Minibinder substitutions against bacterial Hfq

The target was the bacterial RNA chaperone Hfq.

Target sequence: MLKKAIETPEKNSLSDIETDFVNHAIEKSKELTIFLVNGIKLEGTIIAMGSNSFLLKRDDNIQLVYKHSISTILPLDSTNFID

Starting binder sequence: SSEERLAARLARMRRIFLKTIEDVFEFFKDIDDPEQAYEFVMNAISSFYDRWTSVVESGDLSEELAEKYNEQGDAVIEIAQEKLEEFLEAAANS

Co-folded model of the target and the binder:
């Protein structure tokens, strides 16, 4: 039953605020720009989050992105990124 | 009606969730990392559970009706869990 607790191990390297931001982006299927620390820019939608990574989808392509490689996450339409 | 809007919202959440599960399995089908696939799916299930129960609670429904919608969420989670078991079994046998 949904009323019983479902426990999963969570090993997130992000703070609670950063994790909430990413979870919100996943729920809203927000288009994001992700800047990596090496200067690479990625665009797409985060569809799933793991302990140390997430899956970024652009069109029909999915790639694994490690959380520690990220410098900045920017909503593609940042003026309308409202909860 | 407000209940019809709630039901439509829950149906969209179900559809998006099951699509996410399929996308995770598609990504990992040729990658020998069942532990990471497990983490992605279990995190998606936990997030789905939290969001589903929150949406049902926000609907101001009788306890009986809320439980019926939550039973529907349980069925969706069971589908995802069954698919995860099938994926992990296939990975172990490959």
């Amino acid at each position: 039953m949904l009323k019983k607790a479902i426990e999963t191990p969570e090993k997130n390297s992000l703070s609670d605020i950063e994790t909430d931001f990413v979870n919100h982006a996943i729920e809203k299927s927000k288009e994001l720009t992700i800047f990596l620390v090496n200067g690479i820019k990625l665009e797409g939608t985060i569809i799933a989050m793991g302990s140390n990574s997430f899956l970024l989808k652009r069109d029909d392509n999915i790639q694994l992105v490690y959380k520690h490689s990220i410098s900045t996450i920017l909503p593609l339409d940042s003026t309308n990124f409202i909860d | 009606s407000s209940e019809e809007r709630l039901a439509a919202r829950l149906a969209r959440m179900r559809r998006i969730f099951l699509k996410t599960i399929e996308d995770v399995f598609e990504f990992f089908k040729d990658i020998d990392d069942p532990e990471q696939a497990y983490e992605f799916v279990m995190n998606a299930i936990s997030s789905f559970y939290d969001r589903w129960t929150s949406v049902v609670e926000s609907g101001d429904l009788s306890e009986e009706l809320a439980e019926k919608y939550n039973e529907q969420g349980d069925a969706v989670i069971e589908i995802a869990q069954e698919k995860l078991e099938e994926f992990l079994e296939a990975a172990a046998n490959s």

All structures and binding effects described here came from computation rather than measurement.

1. The first mutant combined T53→A and S54→R in the binder's second helix and was predicted to strengthen binding. Neither position touched the target steadily before or after, so their contacts did not explain the gain. Elsewhere, binder F28 began packing against target L55, while binder Q36 left target L64. This mutant became the running best.

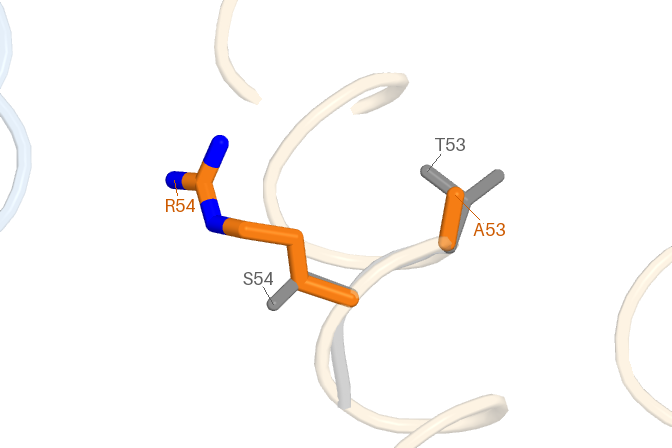
T53→A and S54→R, with the old binder overlaid on the new pose, old side chains in gray and new ones in orange; target residues, otherwise blue, are too distant to be drawn. The close-ups each come from a single predicted structure, whose polar contacts are dashed; the text goes by what most predictions agree on, which may be fewer bonds.

2. F28→L, in the first helix, was predicted to weaken binding. Phenylalanine had rested against target L55, whereas leucine made no lasting contact, probably because it was too short to reach. The running best kept F28.

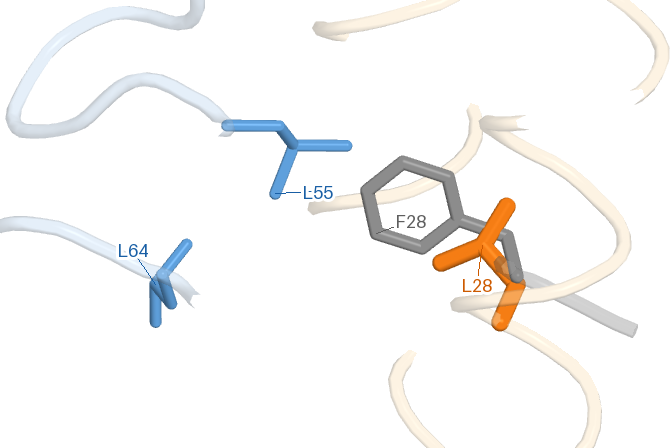
F28→L with target L55 and L64.

3. Pairing D23→R with Y38→N weakened predicted binding. Binder D23 had formed a salt bridge with target K57. Arginine preserved the packing on target I47 and I62 but put a positive charge beside that lysine, a likely cost. Position 38 also lost a faint contact with target I6, so the effects could not be separated. Both substitutions were dropped.

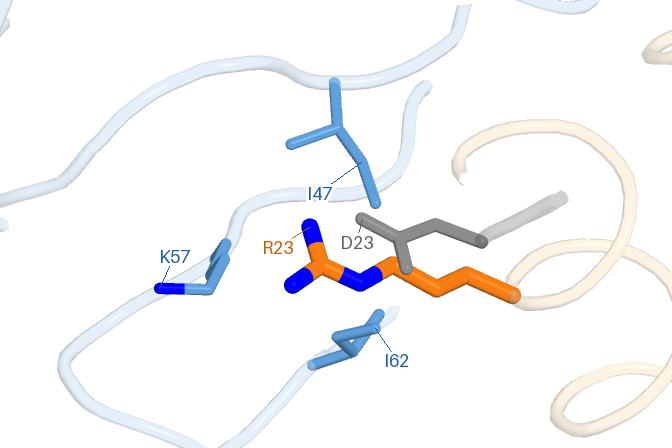
D23→R with target I47, K57 and I62.

4. With F28→N, binding was predicted to weaken greatly, and no reliable pose emerged. Asparagine is small and polar, a poor substitute for a ring lying against target L55. Together with the milder leucine result, this suggested that both size and hydrophobicity mattered here. F28 stayed.

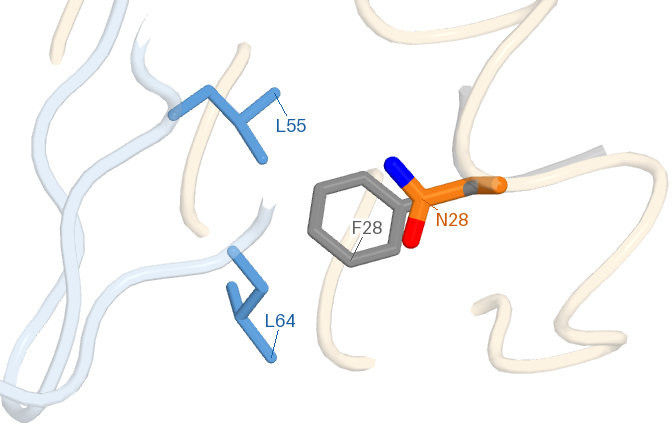
F28→N with target L55 and L64.

5. N43→L, in the second helix, was predicted to weaken binding. Asparagine had hydrogen-bonded to the backbone of target M49; leucine, with no polar group on its side chain, packed on target G50 instead. Binder F28 also left target L55. New contacts elsewhere, including a salt bridge from binder R9 to target E27, apparently did not compensate, and N43 was retained.

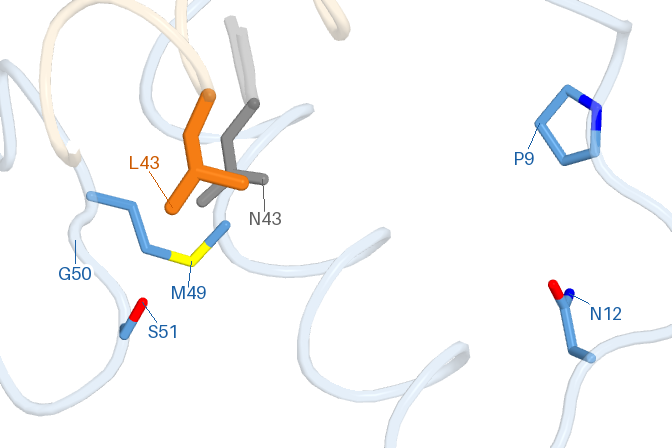
N43→L with target P9, N12, M49, G50 and S51.

6. The mutant carrying I16→V and E78→V left predicted binding about the same. V16 only grazed target I26, E27 and S29, while V78 gave up the glutamate's packing and salt bridge with target K3. Binder R9 gained a salt bridge to target E27, and binder R12 hydrogen-bonded to the backbone of target E27 and K28. Gains and losses may have cancelled. The running best was unchanged.

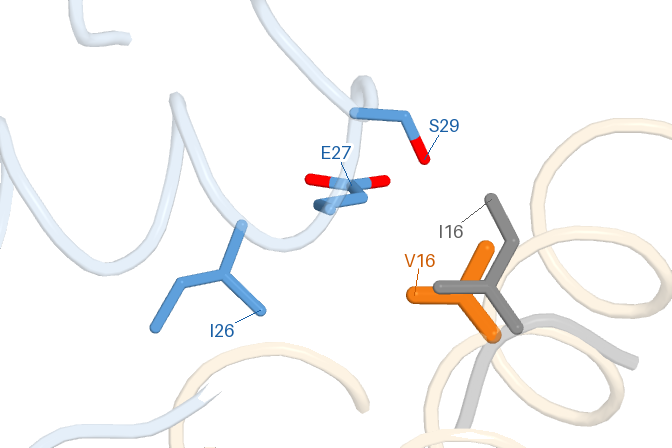
I16→V with target I26, E27 and S29.

7. T20→R, in the first helix, was predicted to strengthen binding. Threonine had only brushed target I47 and A48. Arginine packed on target I26 and I47 and hydrogen-bonded to S29 and the I26 backbone, suggesting that a long side chain with a polar tip suited this spot. The pose shifted too: binder V24 replaced F28 against target L55, binder Q36 returned to target L64, and binder R51 hydrogen-bonded to the backbone of target E27. This became the running best.

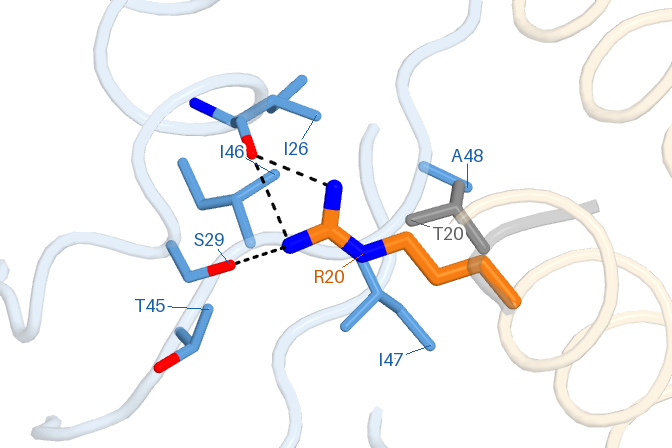
T20→R with target I26, S29 and T45 through A48.

8. Together, D30→S, Q36→M, S47→N and Y49→R strengthened predicted binding. Binder M36 gave up a hydrogen bond to target S53 but kept packing on L64, a natural partner for methionine. Binder N47 turned a marginal contact with target N23 into a hydrogen bond. R49 lost the tyrosine's packing on target L2, K3 and K4, and position 30 remained out of contact. Elsewhere, binder F28 took back target L55 from V24, binder F40 left target L64, and binder R51 no longer sat near the like-charged target K28. No single substitution could be credited, and all were carried into the new running best.

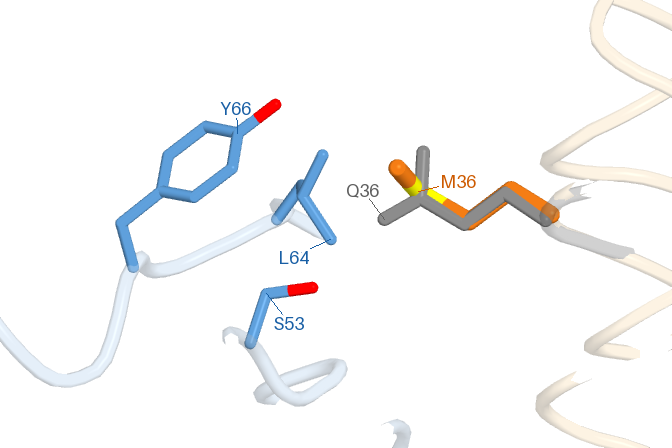
Q36→M with target S53, L64 and Y66.

9. K19→R made no appreciable difference to predicted binding. Binder K19 had sat near the positively charged target K57. Arginine avoided that encounter but found no steady partner, suggesting that the repulsion had cost little. The running best kept K19.

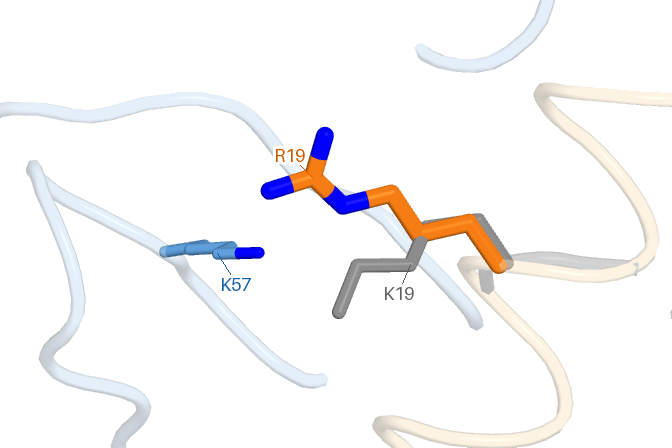
K19→R with target K57.

10. Binding was predicted to weaken sharply with R20→I. Isoleucine lost the hydrogen bonds to target S29 and the I26 backbone, along with the packing on I26 and I47, and merely skimmed I47 and A48. Like the original threonine, it is short and branched near the backbone, and probably lacked the necessary reach. R20 stayed.

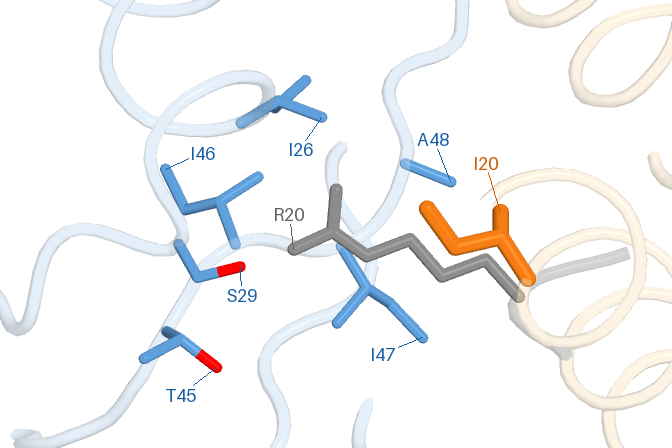
R20→I with target I26, S29 and T45 through A48.

11. F27→Q was predicted to weaken binding greatly. The binder's ring had lain across target L55, I62, Q63 and L64, a largely hydrophobic patch of strand, and the mutant had no dependable pose. A flexible, polar glutamine presumably could not cover that surface. F27 was retained.

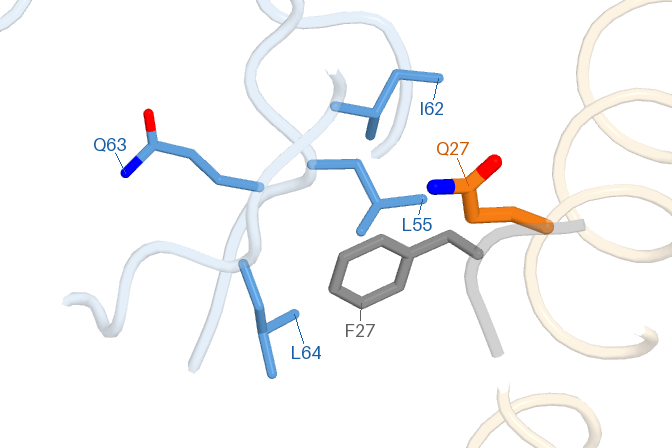
F27→Q with target L55, I62, Q63 and L64.

12. Combining R20→Y, F28→L, E39→D and R51→K caused a large drop in predicted binding. No trustworthy pose remained from which to read new contacts. The substitutions put at risk binder R20's hydrogen bonds, F28's packing on target L55, E39's hold on target G50 and S51, and R51's salt bridge with target E27. F28→L had been unfavorable alone, but its share here was unknown. None was kept.

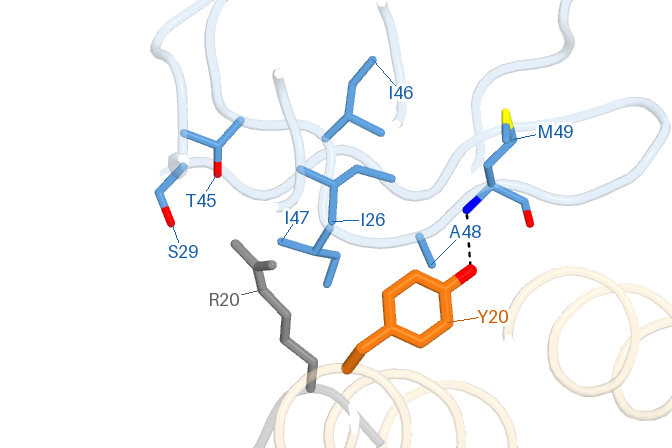
R20→Y with target I26, S29 and T45 through M49.

13. K19→L, V24→L, F40→D and N47→Q together were predicted to weaken binding severely, and the binder could not be placed with confidence. Binder F40 had covered target A48, M49, G50, S53, F54 and L55, so putting a small charged group on this largely nonpolar surface was a plausible cause. The other substitutions, including one at the hydrogen bond to target N23, could also have contributed. The running best stood.

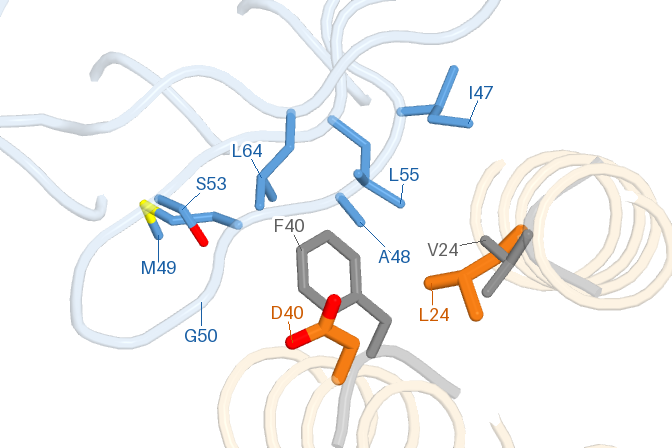
F40→D and V24→L with target I47 through G50, S53, L55 and L64.

14. The mutant with D23→Q, F27→W, F28→V and E39→Q was predicted to bind much more weakly. Binder Q23 kept target I47 but lost I62 and the salt bridge to K57. W27 still packed on target L55, I62 and L64, though not Q63, while V28 and Q39 lost steady contact altogether. The pose shifted, and binder R54 lost a salt bridge to target E27. With so much changed, tryptophan could not be judged separately, and the mutant was set aside.

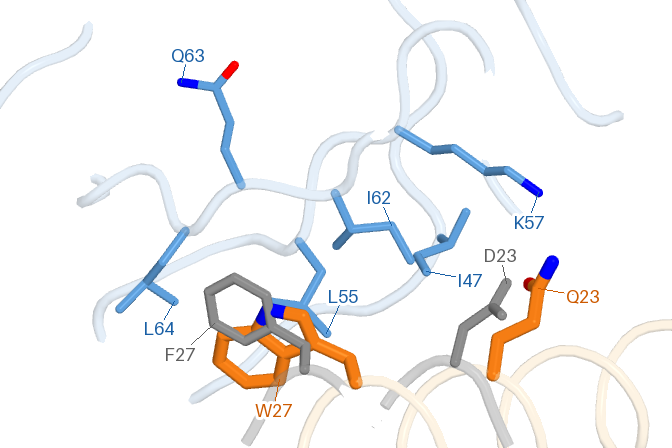
F27→W and D23→Q with target I47, L55, K57 and I62 through L64.

15. D23→E with E39→D preserved both charges and was predicted to weaken binding. Binder E23 kept the salt bridge to target K57 but left I62; binder D39 kept its hydrogen bonds to target S51 but left G50. Binder R20 and N43 also lost their hydrogen bonds to the target backbone, although a few contacts formed elsewhere. Side-chain length seemed to matter at one or both positions. Neither substitution was adopted.

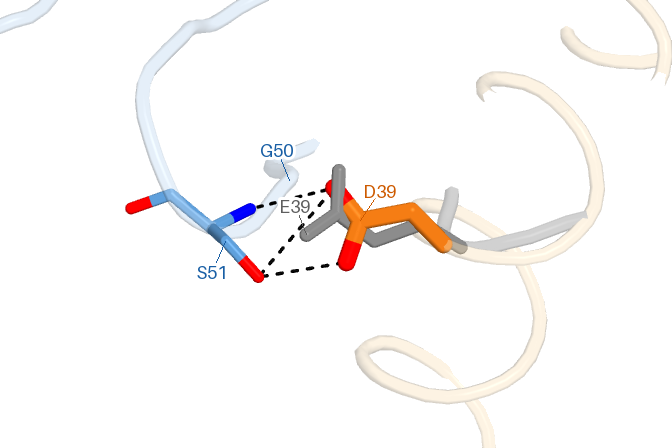
E39→D with target G50 and S51.

16. M36→R, E39→D, F40→V and N47→E weakened predicted binding greatly. Binder V40 only grazed target A48, M49 and G50, leaving most of the ring's former surface uncovered, probably the main cost. R36 added hydrogen bonds to target N52 and S53, D39 kept the glutamate's contacts, and E47 packed on target N23 without hydrogen bonding. Binder N43 also lost its bond to target M49, and binder F28 left target L55. The running best did not change.

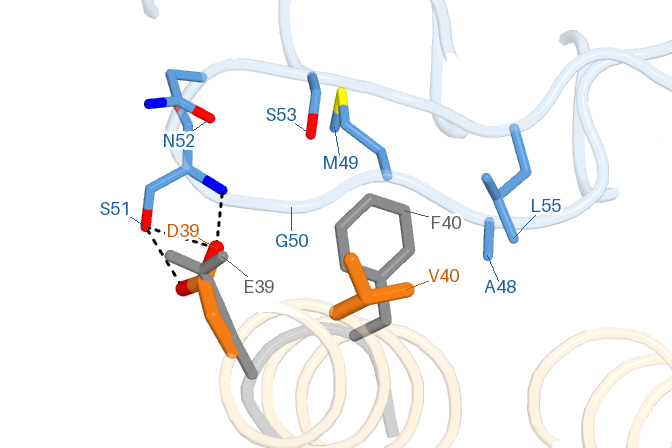
F40→V and E39→D with target A48 through S53 and L55.

The best design overall was mutant 8, carrying T20→R, D30→S, Q36→M, S47→N, Y49→R, T53→A and S54→R. It was predicted to bind far more strongly than the starting design, with a confidently modelled interface.

Final binder sequence: SSEERLAARLARMRRIFLKRIEDVFEFFKSIDDPEMAYEFVMNAISNFRDRWARVVESGDLSEELAEKYNEQGDAVIEIAQEKLEEFLEAAANS

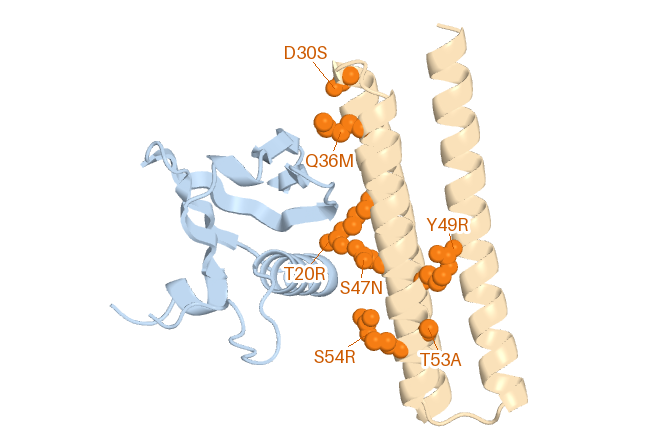
The final complex, with the target in pale blue, the binder in pale orange and side chains that differ from the start as orange spheres.

The predictions favored large hydrophobic side chains over the target's strands: binder F27 on L55 and I62 through L64, F28 on L55, and F40 across A48 through G50 and S53 through L55, with M36 beside them on L64. Around this core they favored polar groups of the right reach. Binder R20 bonded to target S29 and the I26 backbone, D23 paired with target K57, E39 held target S51, and N43 bonded to the target M49 backbone. Binder N47 met target N23, and binder R51 and R54 paired with target E27. Single substitutions supported R20, F27, F28 and N43 directly; the case for the others rested on contacts and combined changes. The predictions argued against smaller or polar replacements for the phenylalanines, short branched residues at position 20, leucine at 43 and, less certainly, a positive charge at 23 facing target K57.